# Reviewing swaps in a minibinder against a fungal deaminase-domain protein

The target was a CMP/dCMP-type deaminase domain-containing protein from Basidiomycota, possibly a single domain of it. Its site was mainly helical, with contributions from loops and a short stretch of strand.

Target sequence: MTTPHTHHGHTPSALLTALLTTIMHSIIPLTTDAVARGCKVFGASILHKSTLLPVISSTNDEMTSPLLHGEVATLLAFHRHNAALPVAQRVDPKQCIFVSTHEPCSLCLSAITWSGFDNFYFLFTYQDTADVFDIPHDIRILHEVFQTNGGQGELYNRKNAYWECWSCAQLVEQAEAGERERLREEVQRVKEAYNALSQTYQASKADQTGQIPLN

Starting binder, 94 residues: SLSLRDYLDRQLDNYKDISDDPEVKKNAFEQFLDMMRSIIRYGARSDDPDYDPDEMEEYLEEAAEAQEEIYERHGLDFDPDDYGYDDVLDELDR

Folding the sequences together gives this model.
Amino acid sequence: MTTPHTHHGHTPSALLTALLTTIMHSIIPLTTDAVARGCKVFGASILHKSTLLPVISSTNDEMTSPLLHGEVATLLAFHRHNAALPVAQRVDPKQCIFVSTHEPCSLCLSAITWSGFDNFYFLFTYQDTADVFDIPHDIRILHEVFQTNGGQGELYNRKNAYWECWSCAQLVEQAEAGERERLREEVQRVKEAYNALSQTYQASKADQTGQIPLN
Amino acid sequence: SLSLRDYLDRQLDNYKDISDDPEVKKNAFEQFLDMMRSIIRYGARSDDPDYDPDEMEEYLEEAAEAQEEIYERHGLDFDPDDYGYDDVLDELDR
């Protein structure tokens, strides 16, 4: 198995810690406000590859437009961030880490691709989104719209000419054996922070007449 | 560590160490304030044991002092309230 020893110059443990702290302290605060307004639980962030510090974080704004998934909202915010900078100071997508709280849907896979990022990382899988969050549309769209056969559970090419992607669970597996149990506990703690957000969203779901067609 | 304090220490250090170009620092200060506003609003409503309003104020003061120093070196006038600093302080008082 050709699992990388480093991800963009970082150990799996260092990268995973940065992803989890970003989700916990940058994304979740934003999502908490958005869920109170009826938005879903999805958010994203873009980090500098070298420092693992955030360039921009955002949460979905599906109450404004069903196209404003966490990833799309973050990509739009990233481009506005760059437009406000002198050309020489603009952040190159190839020098970034893309973080999604939930495995990107087909819309967001394309958006990440067109935006020029060469990677993304995610915490919750499509199965988690369907089972834990009761939002089953990612898998259904890939089956129905794109006619995926779902080979070995491969609904899309996770390593391809544009980017490669990894889950937080895969980063735990790549970490040093002595660190894995602690990292699993940290992953679980961040996942559990979504329980209250999911409950708030589910409680408001019925009141969203037409704003979020696939809620 | 997943601690809020470790996260904010790193964010403040990054903000202080970023470019001395005034446009970059202006954008960085605005982003730092936006981040702090979200953290304060969330922390006020959560049971996070690492959340301490006095510490949040200290991070804000350090960022504002660093920004004032950059503006002074470039002969620019700095008023943190032009960037919503007073609004972020109001969030702390809730």
């Amino acid at each position: 198995m050709t699992t990388p020893h480093t991800h963009h110059g970082h150990t799996p443990s260092a990268l995973l810690t940065a992803l989890l702290t970003t989700i916990m302290h940058s994304i979740i605060p934003l999502t908490t406000d958005a869920v109170a307004r009826g938005c879903k639980v999805f958010g994203a962030s873009i980090l500098h590859k070298s420092t693992l510090l955030p360039v921009i974080s955002s949460t979905n704004d599906e109450m404004t437009s069903p196209l404003l998934h966490g990833e799309v909202a973050t990509l739009l915010a990233f481009h506005r961030h760059n437009a406000a900078l002198p050309v020489a100071q603009r952040v190159d997508p190839k020098q970034c880490i893309f973080v999604s709280t939930h495995e990107p849907c087909s819309l967001c896979l394309s958006a990440i691709t067109w935006s020029g990022f060469d990677n993304f990382y995610f915490l919750f899988t499509y199965q988690d989104t369907a089972d834990v969050f009761d939002i089953p549309h990612d898998i259904r769209i890939l089956h129905e719209v794109f006619q995926t056969n779902g080979g070995q559970g491969e609904l899309y090419n996770r390593k391809n000419a544009y980017w490669e992607c990894w889950s937080c669970a895969q980063l735990v597996e790549q970490a040093e054996a002595g660190e894995r149990e602690r990292l699993r506990e940290e992953v679980q703690r961040v996942k559990e922070a979504y329980n209250a957000l999911s409950q708030t969203y589910q409680a408001s779901k019925a009141d969203q007449t037409g704003q979020i067609p696939l809620n | 560590s997943l601690s809020l304090r470790d996260y904010l220490d790193r964010q403040l250090d990054n903000y202080k160490d970023i470019s001395d170009d005034p446009e970059v620092k202006k954008n960085a200060f605005e982003q730092f304030l936006d981040m702090m506003r979200s953290i304060i609003r969330y922390g006020a409503r959560s049971d996070d044991p690492d959340y301490d309003p006095d510490e949040m104020e200290e991070y804000l003061e350090e960022a504002a002092e660093a920004q004032e120093e950059i503006y002074e070196r470039h002969g620019l006038d700095f008023d943190p309230d032009d960037y919503g600093y007073d609004d972020v302080l109001d969030e702390l008082d809730r």

At the start, binder Leu2, Leu4 and Tyr7 gathered around target His25, while binder Arg10 and Asn14 lay against target Leu53. On the binder's second helix, Val24 and Gln31 reached target Gln89 and His81, respectively. Further along, binder Tyr42 covered target Ile28, Pro29 and Thr32, and binder Arg41 and Arg45 formed salt bridges with target Asp33.

All structures and changes in binding came from computation, not experiment. Each variant was made from, and compared with, the best design so far, called the reference. All swaps were in the binder.

## Asn14 to His

Swapping Asn14 to His was predicted to be neutral, and the reference stood. Either side chain rested against target Leu53 from the first helix, suggesting that histidine could do the same job. Elsewhere, binder Gln31 lost its hydrogen bond to target His81.

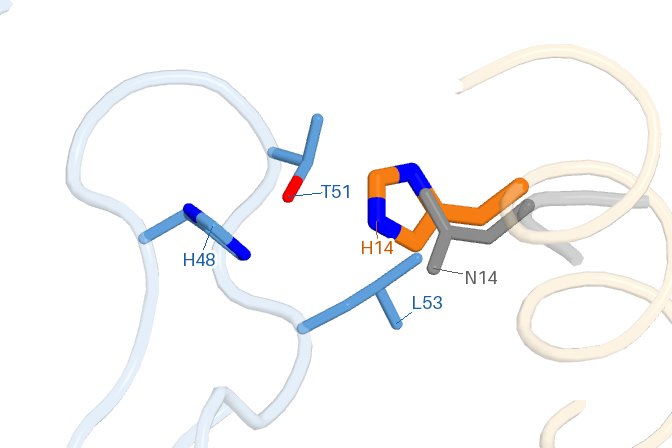
Asn14 to His, with the old side chain in gray, the new one in orange, and target His48, Thr51 and Leu53 in blue. Only one of the repeated predictions is pictured each time, with dashes for its possible hydrogen bonds; the description keeps to bonds found in a majority of the models.

## Leu2 to Lys

With Leu2 to Lys, the modelled interface deteriorated, and the swap was dropped. From the N-terminal loop, leucine had nestled among target Leu20, Thr21, Glu186 and Arg189 and made a backbone hydrogen bond to His25. Lysine held no lasting contact, although binder Ser3 gained a hydrogen bond to target His25. A charged side chain was probably harder to bury here.

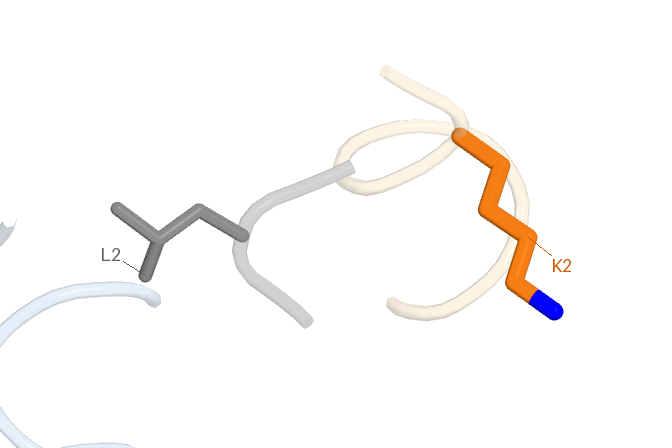
Leu2 to Lys, with the old binder superimposed on the new pose and no target residue near enough to draw.

## Leu4 to Glu

Leu4 to Glu was predicted to be strongly deleterious and was not kept. Leucine, early in the first helix, had leaned on target His25. Glutamate retained that contact, hydrogen-bonded to the same residue and formed a salt bridge with target Arg189, but the binder sat differently. The polar bonds may not have repaid the cost of stripping water from a carboxylate.

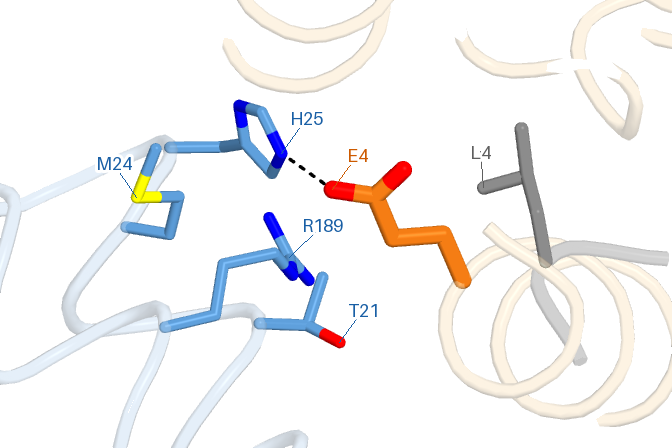
Leu4 to Glu near target Thr21, Met24, His25 and Arg189, with the old binder superimposed on the new pose.

## Tyr7 to Phe and Gln31 to Arg

Together, Tyr7 to Phe and Gln31 to Arg improved the modelled interface, and this variant became the reference. Without its hydroxyl, the first-helix ring still met target Thr21 and His25 and also reached Pro54, a suitably nonpolar partner. Arginine traded glutamine's hydrogen bond to target His81 for glancing contacts with Val55, Ile56 and His81. Neither swap was tried alone, so the credit could not be divided.

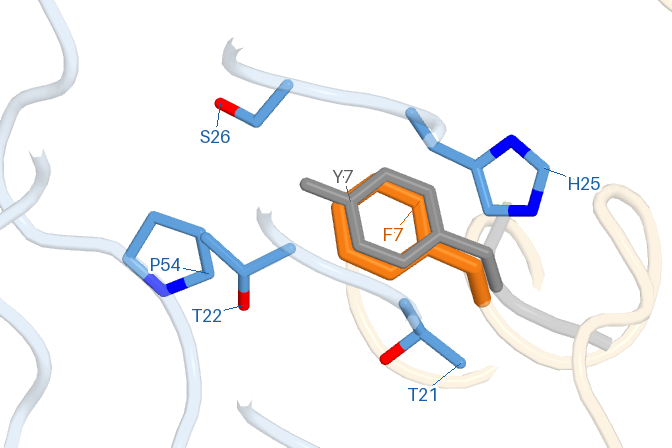
Tyr7 to Phe among target Thr21, Thr22, His25, Ser26 and Pro54.

## Arg10 to Val and Glu23 to Asn

Arg10 to Val with Glu23 to Asn was expected to hurt, and both were discarded. Arginine had hydrogen-bonded to the backbone of target Thr51 and lain along Leu53, whereas the short valine only grazed Leu53. On the second helix, asparagine lost glutamate's faint contact with target Pro86. Binder Phe7 also slipped off target Pro54. Losing arginine's reach was a plausible cause, though not an isolated one.

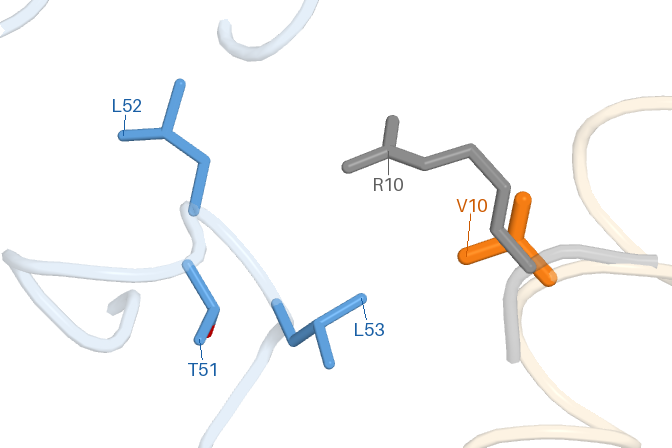
Arg10 to Val beside target Thr51, Leu52 and Leu53.

## Gln11 to Leu and Asn14 to His

Combining Gln11 to Leu with Asn14 to His was predicted to be neutral, so neither was retained. Leucine, like glutamine, only brushed target Leu53 and Pro54, and histidine again met Leu53. Contacts shifted elsewhere without net benefit: among other changes, binder Tyr15 gained a hydrogen bond to the backbone of target Pro54, while binder Leu2 left target Thr21.

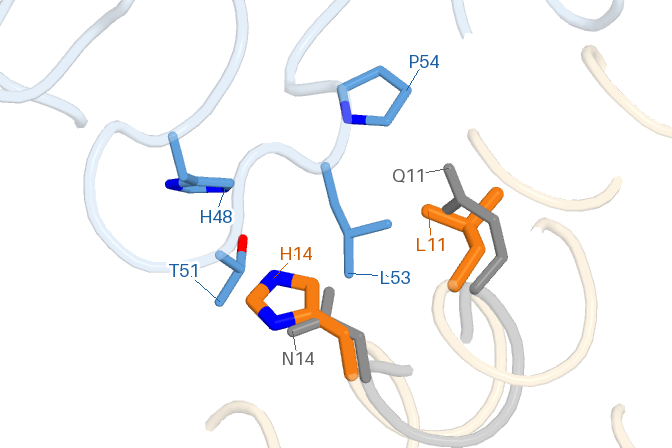
Gln11 to Leu and Asn14 to His near target His48, Thr51, Leu53 and Pro54.

## Ser3 to Gly and Leu4 to Val

The modelled interface deteriorated with Ser3 to Gly and Leu4 to Val, leaving the reference in place. Glycine still skimmed target His25 and valine still pressed against it, so the contacts did not explain the decline. Glycine might have loosened the loop, or the beta-branched valine might have suited the helix less well.

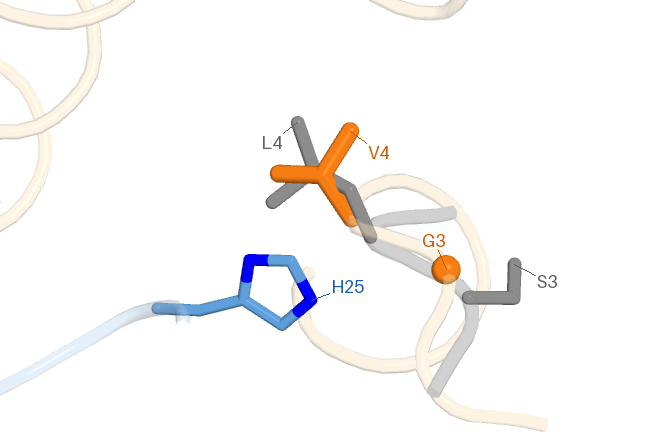
Ser3 to Gly and Leu4 to Val beside target His25.

## Leu4 to His

Leu4 to His was expected to hurt badly and was set aside. Histidine preserved leucine's contact with target His25 and added a hydrogen bond to it, so no lost contact accounted for the result. Taken with glutamate and valine, it suggested a preference for leucine's nonpolar character and perhaps its shape.

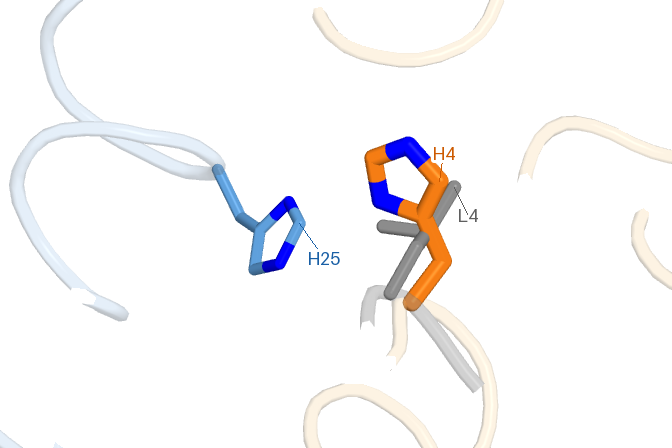
Leu4 to His against target His25.

## Asn27 to Val

Asn27 to Val was predicted to be beneficial and joined Phe7 and Arg31 in the reference. On the second helix, asparagine had hydrogen-bonded to target His81 and touched Leu85. Valine gave up the bond and settled against Ala84 and Leu85, probably a better match for those nonpolar side chains. Binder Leu2, Val24 and Arg31 also gained packing against target Arg189, Pro86 and His81, respectively.

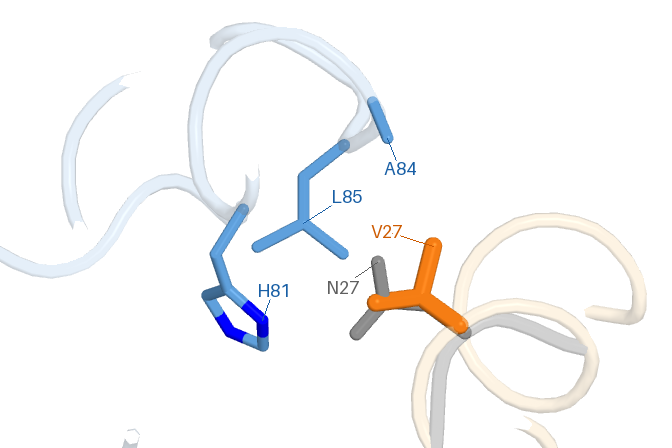
Asn27 to Val beside target His81, Ala84 and Leu85.

## Phe7 to Ala

Trimming Phe7 to Ala was predicted to be deleterious, so phenylalanine stayed. The ring had spanned target His25 and Pro54, whereas alanine scarcely reached Thr21 and His25. Binder Leu2 also lost target Arg189. A methyl group appeared too small to fill the space.

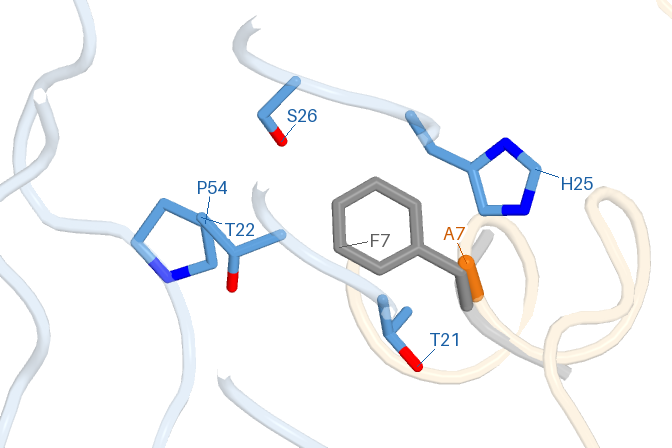
Phe7 to Ala among target Thr21, Thr22, His25, Ser26 and Pro54.

## Ser38 to Ala

Ser38 to Ala left the modelled interface about as good as before and was not adopted. This second-helix position kept its contact with target Leu30 and added Pro29, suggesting that the hydroxyl was dispensable. Binder Leu4 gained a backbone hydrogen bond to target His25, while binder Leu2 lost target Arg189.

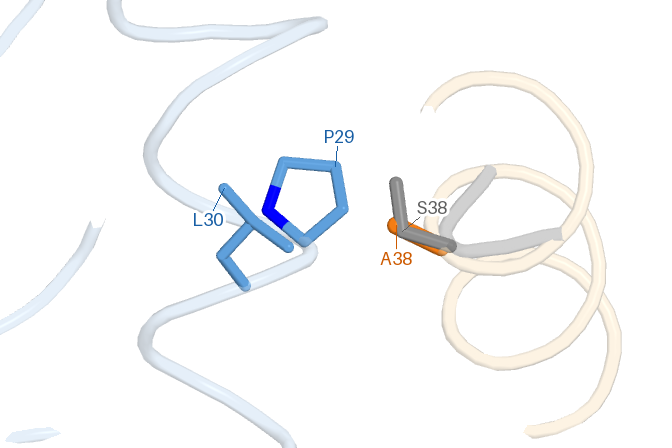
Ser38 to Ala next to target Pro29 and Leu30.

## Phe7 to Thr and Glu23 to Met

Phe7 to Thr paired with Glu23 to Met was expected to hurt and was rejected. Threonine contacted target Thr21 and His25 but missed Pro54, while methionine lay on target Pro86 as glutamate had. Binder Leu2 and Val24 lost target Arg189 and Pro86, respectively. Given the alanine result, the missing ring seemed the likelier cause, although methionine could have contributed.

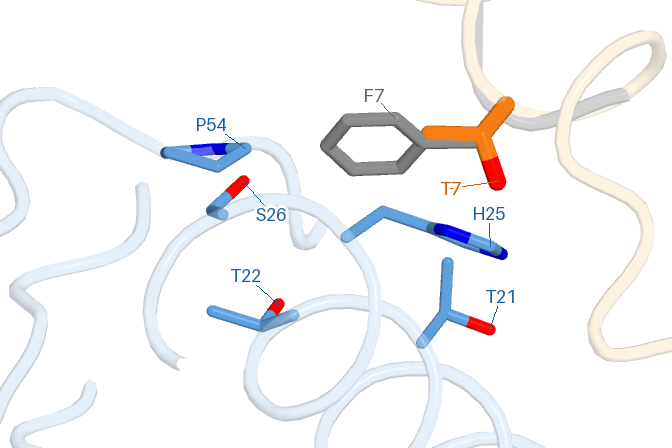
Phe7 to Thr among target Thr21, Thr22, His25, Ser26 and Pro54.

## Ala28 to Glu and Met35 to Gln

The predicted effect of Ala28 to Glu with Met35 to Gln was neutral, and the reference held. Neither second-helix position had engaged the target consistently. Glutamate now grazed target His81, and glutamine Ser26 and Pro54, perhaps too lightly to matter. Binder Arg31 moved from target His81 to Ile56, and binder Leu4 gained a backbone hydrogen bond to target His25.

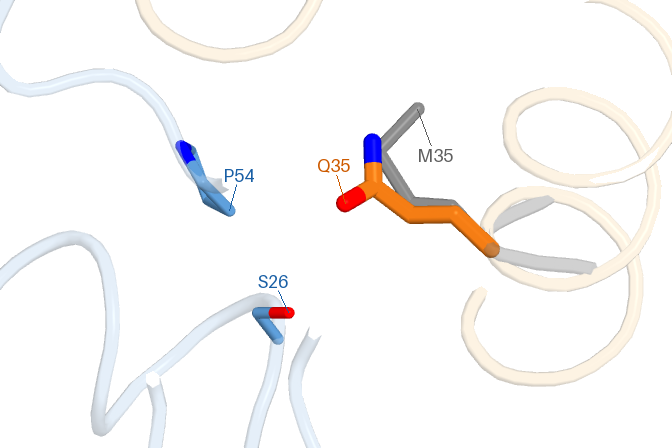
Met35 to Gln near target Ser26 and Pro54.

## Leu89 to Met

Leu89 to Met was expected neither to help nor to hurt and was left out. In keeping with that, neither side chain made lasting contact with the target from this spot on the fourth helix.

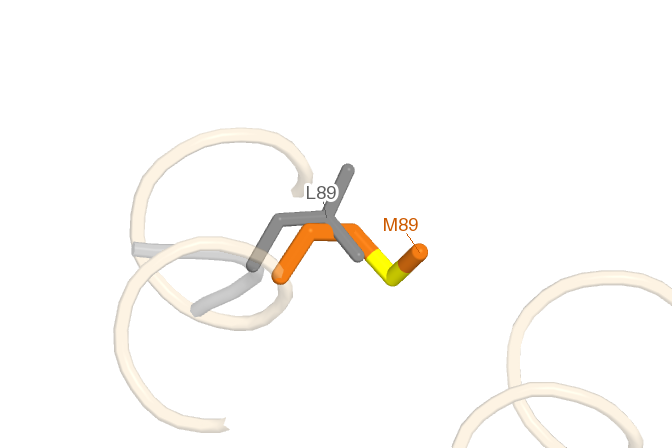
Leu89 to Met, with no target residue close enough to show.

## Glu23 to Ser

Glu23 to Ser was predicted to make little difference and was not carried forward. Serine met target Pro86 as glutamate had, suggesting that this contact needed neither length nor charge. The backbone hydrogen bond from binder Leu4 to target His25 reappeared, again without evident benefit.

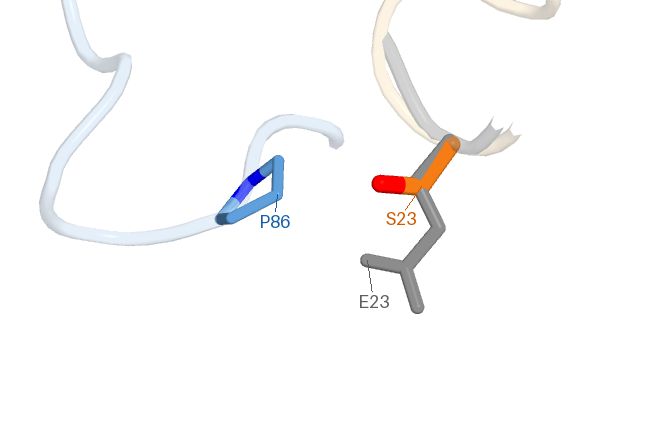
Glu23 to Ser beside target Pro86.

## The final design and what the target favored

The best design overall carried Tyr7 to Phe, Asn27 to Val and Gln31 to Arg. Its modelled interface was greatly improved over the start and was predicted with confidence.

Final binder: SLSLRDFLDRQLDNYKDISDDPEVKKVAFERFLDMMRSIIRYGARSDDPDYDPDEMEEYLEEAAEAQEEIYERHGLDFDPDDYGYDDVLDELDR

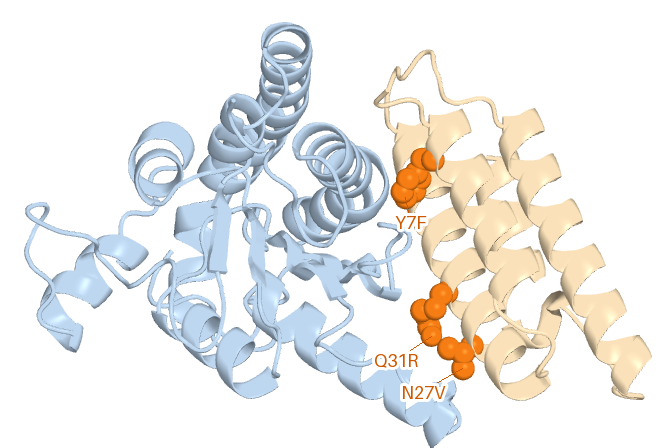
The final complex, with the target in pale blue, the binder in pale orange and side chains that differ from the start as orange spheres.

Around target His25, the predictions favored nonpolar binder side chains: leucines at positions 2 and 4, and an aromatic ring at 7 that reached target Pro54. Against target Ala84 and Leu85, they favored a compact hydrophobic residue, valine, at binder position 27.

Binder Arg10 at the target's Thr51–Leu53 loop and binder Arg31 at target His81 looked worth keeping, though both were changed only in paired swaps. Binder Val24 and Tyr42 supplied further packing, and binder Arg41 and Arg45 kept their salt bridges to target Asp33, but none of these four was varied. Binder positions 11, 14, 23, 28, 35, 38 and 89 each tolerated a swap without gain.

The predictions argued against lysine at binder position 2, polar or charged residues at 4, and small side chains at 7. Overall, they favored preserving well-fitted nonpolar contacts over adding hydrogen bonds or salt bridges at those positions.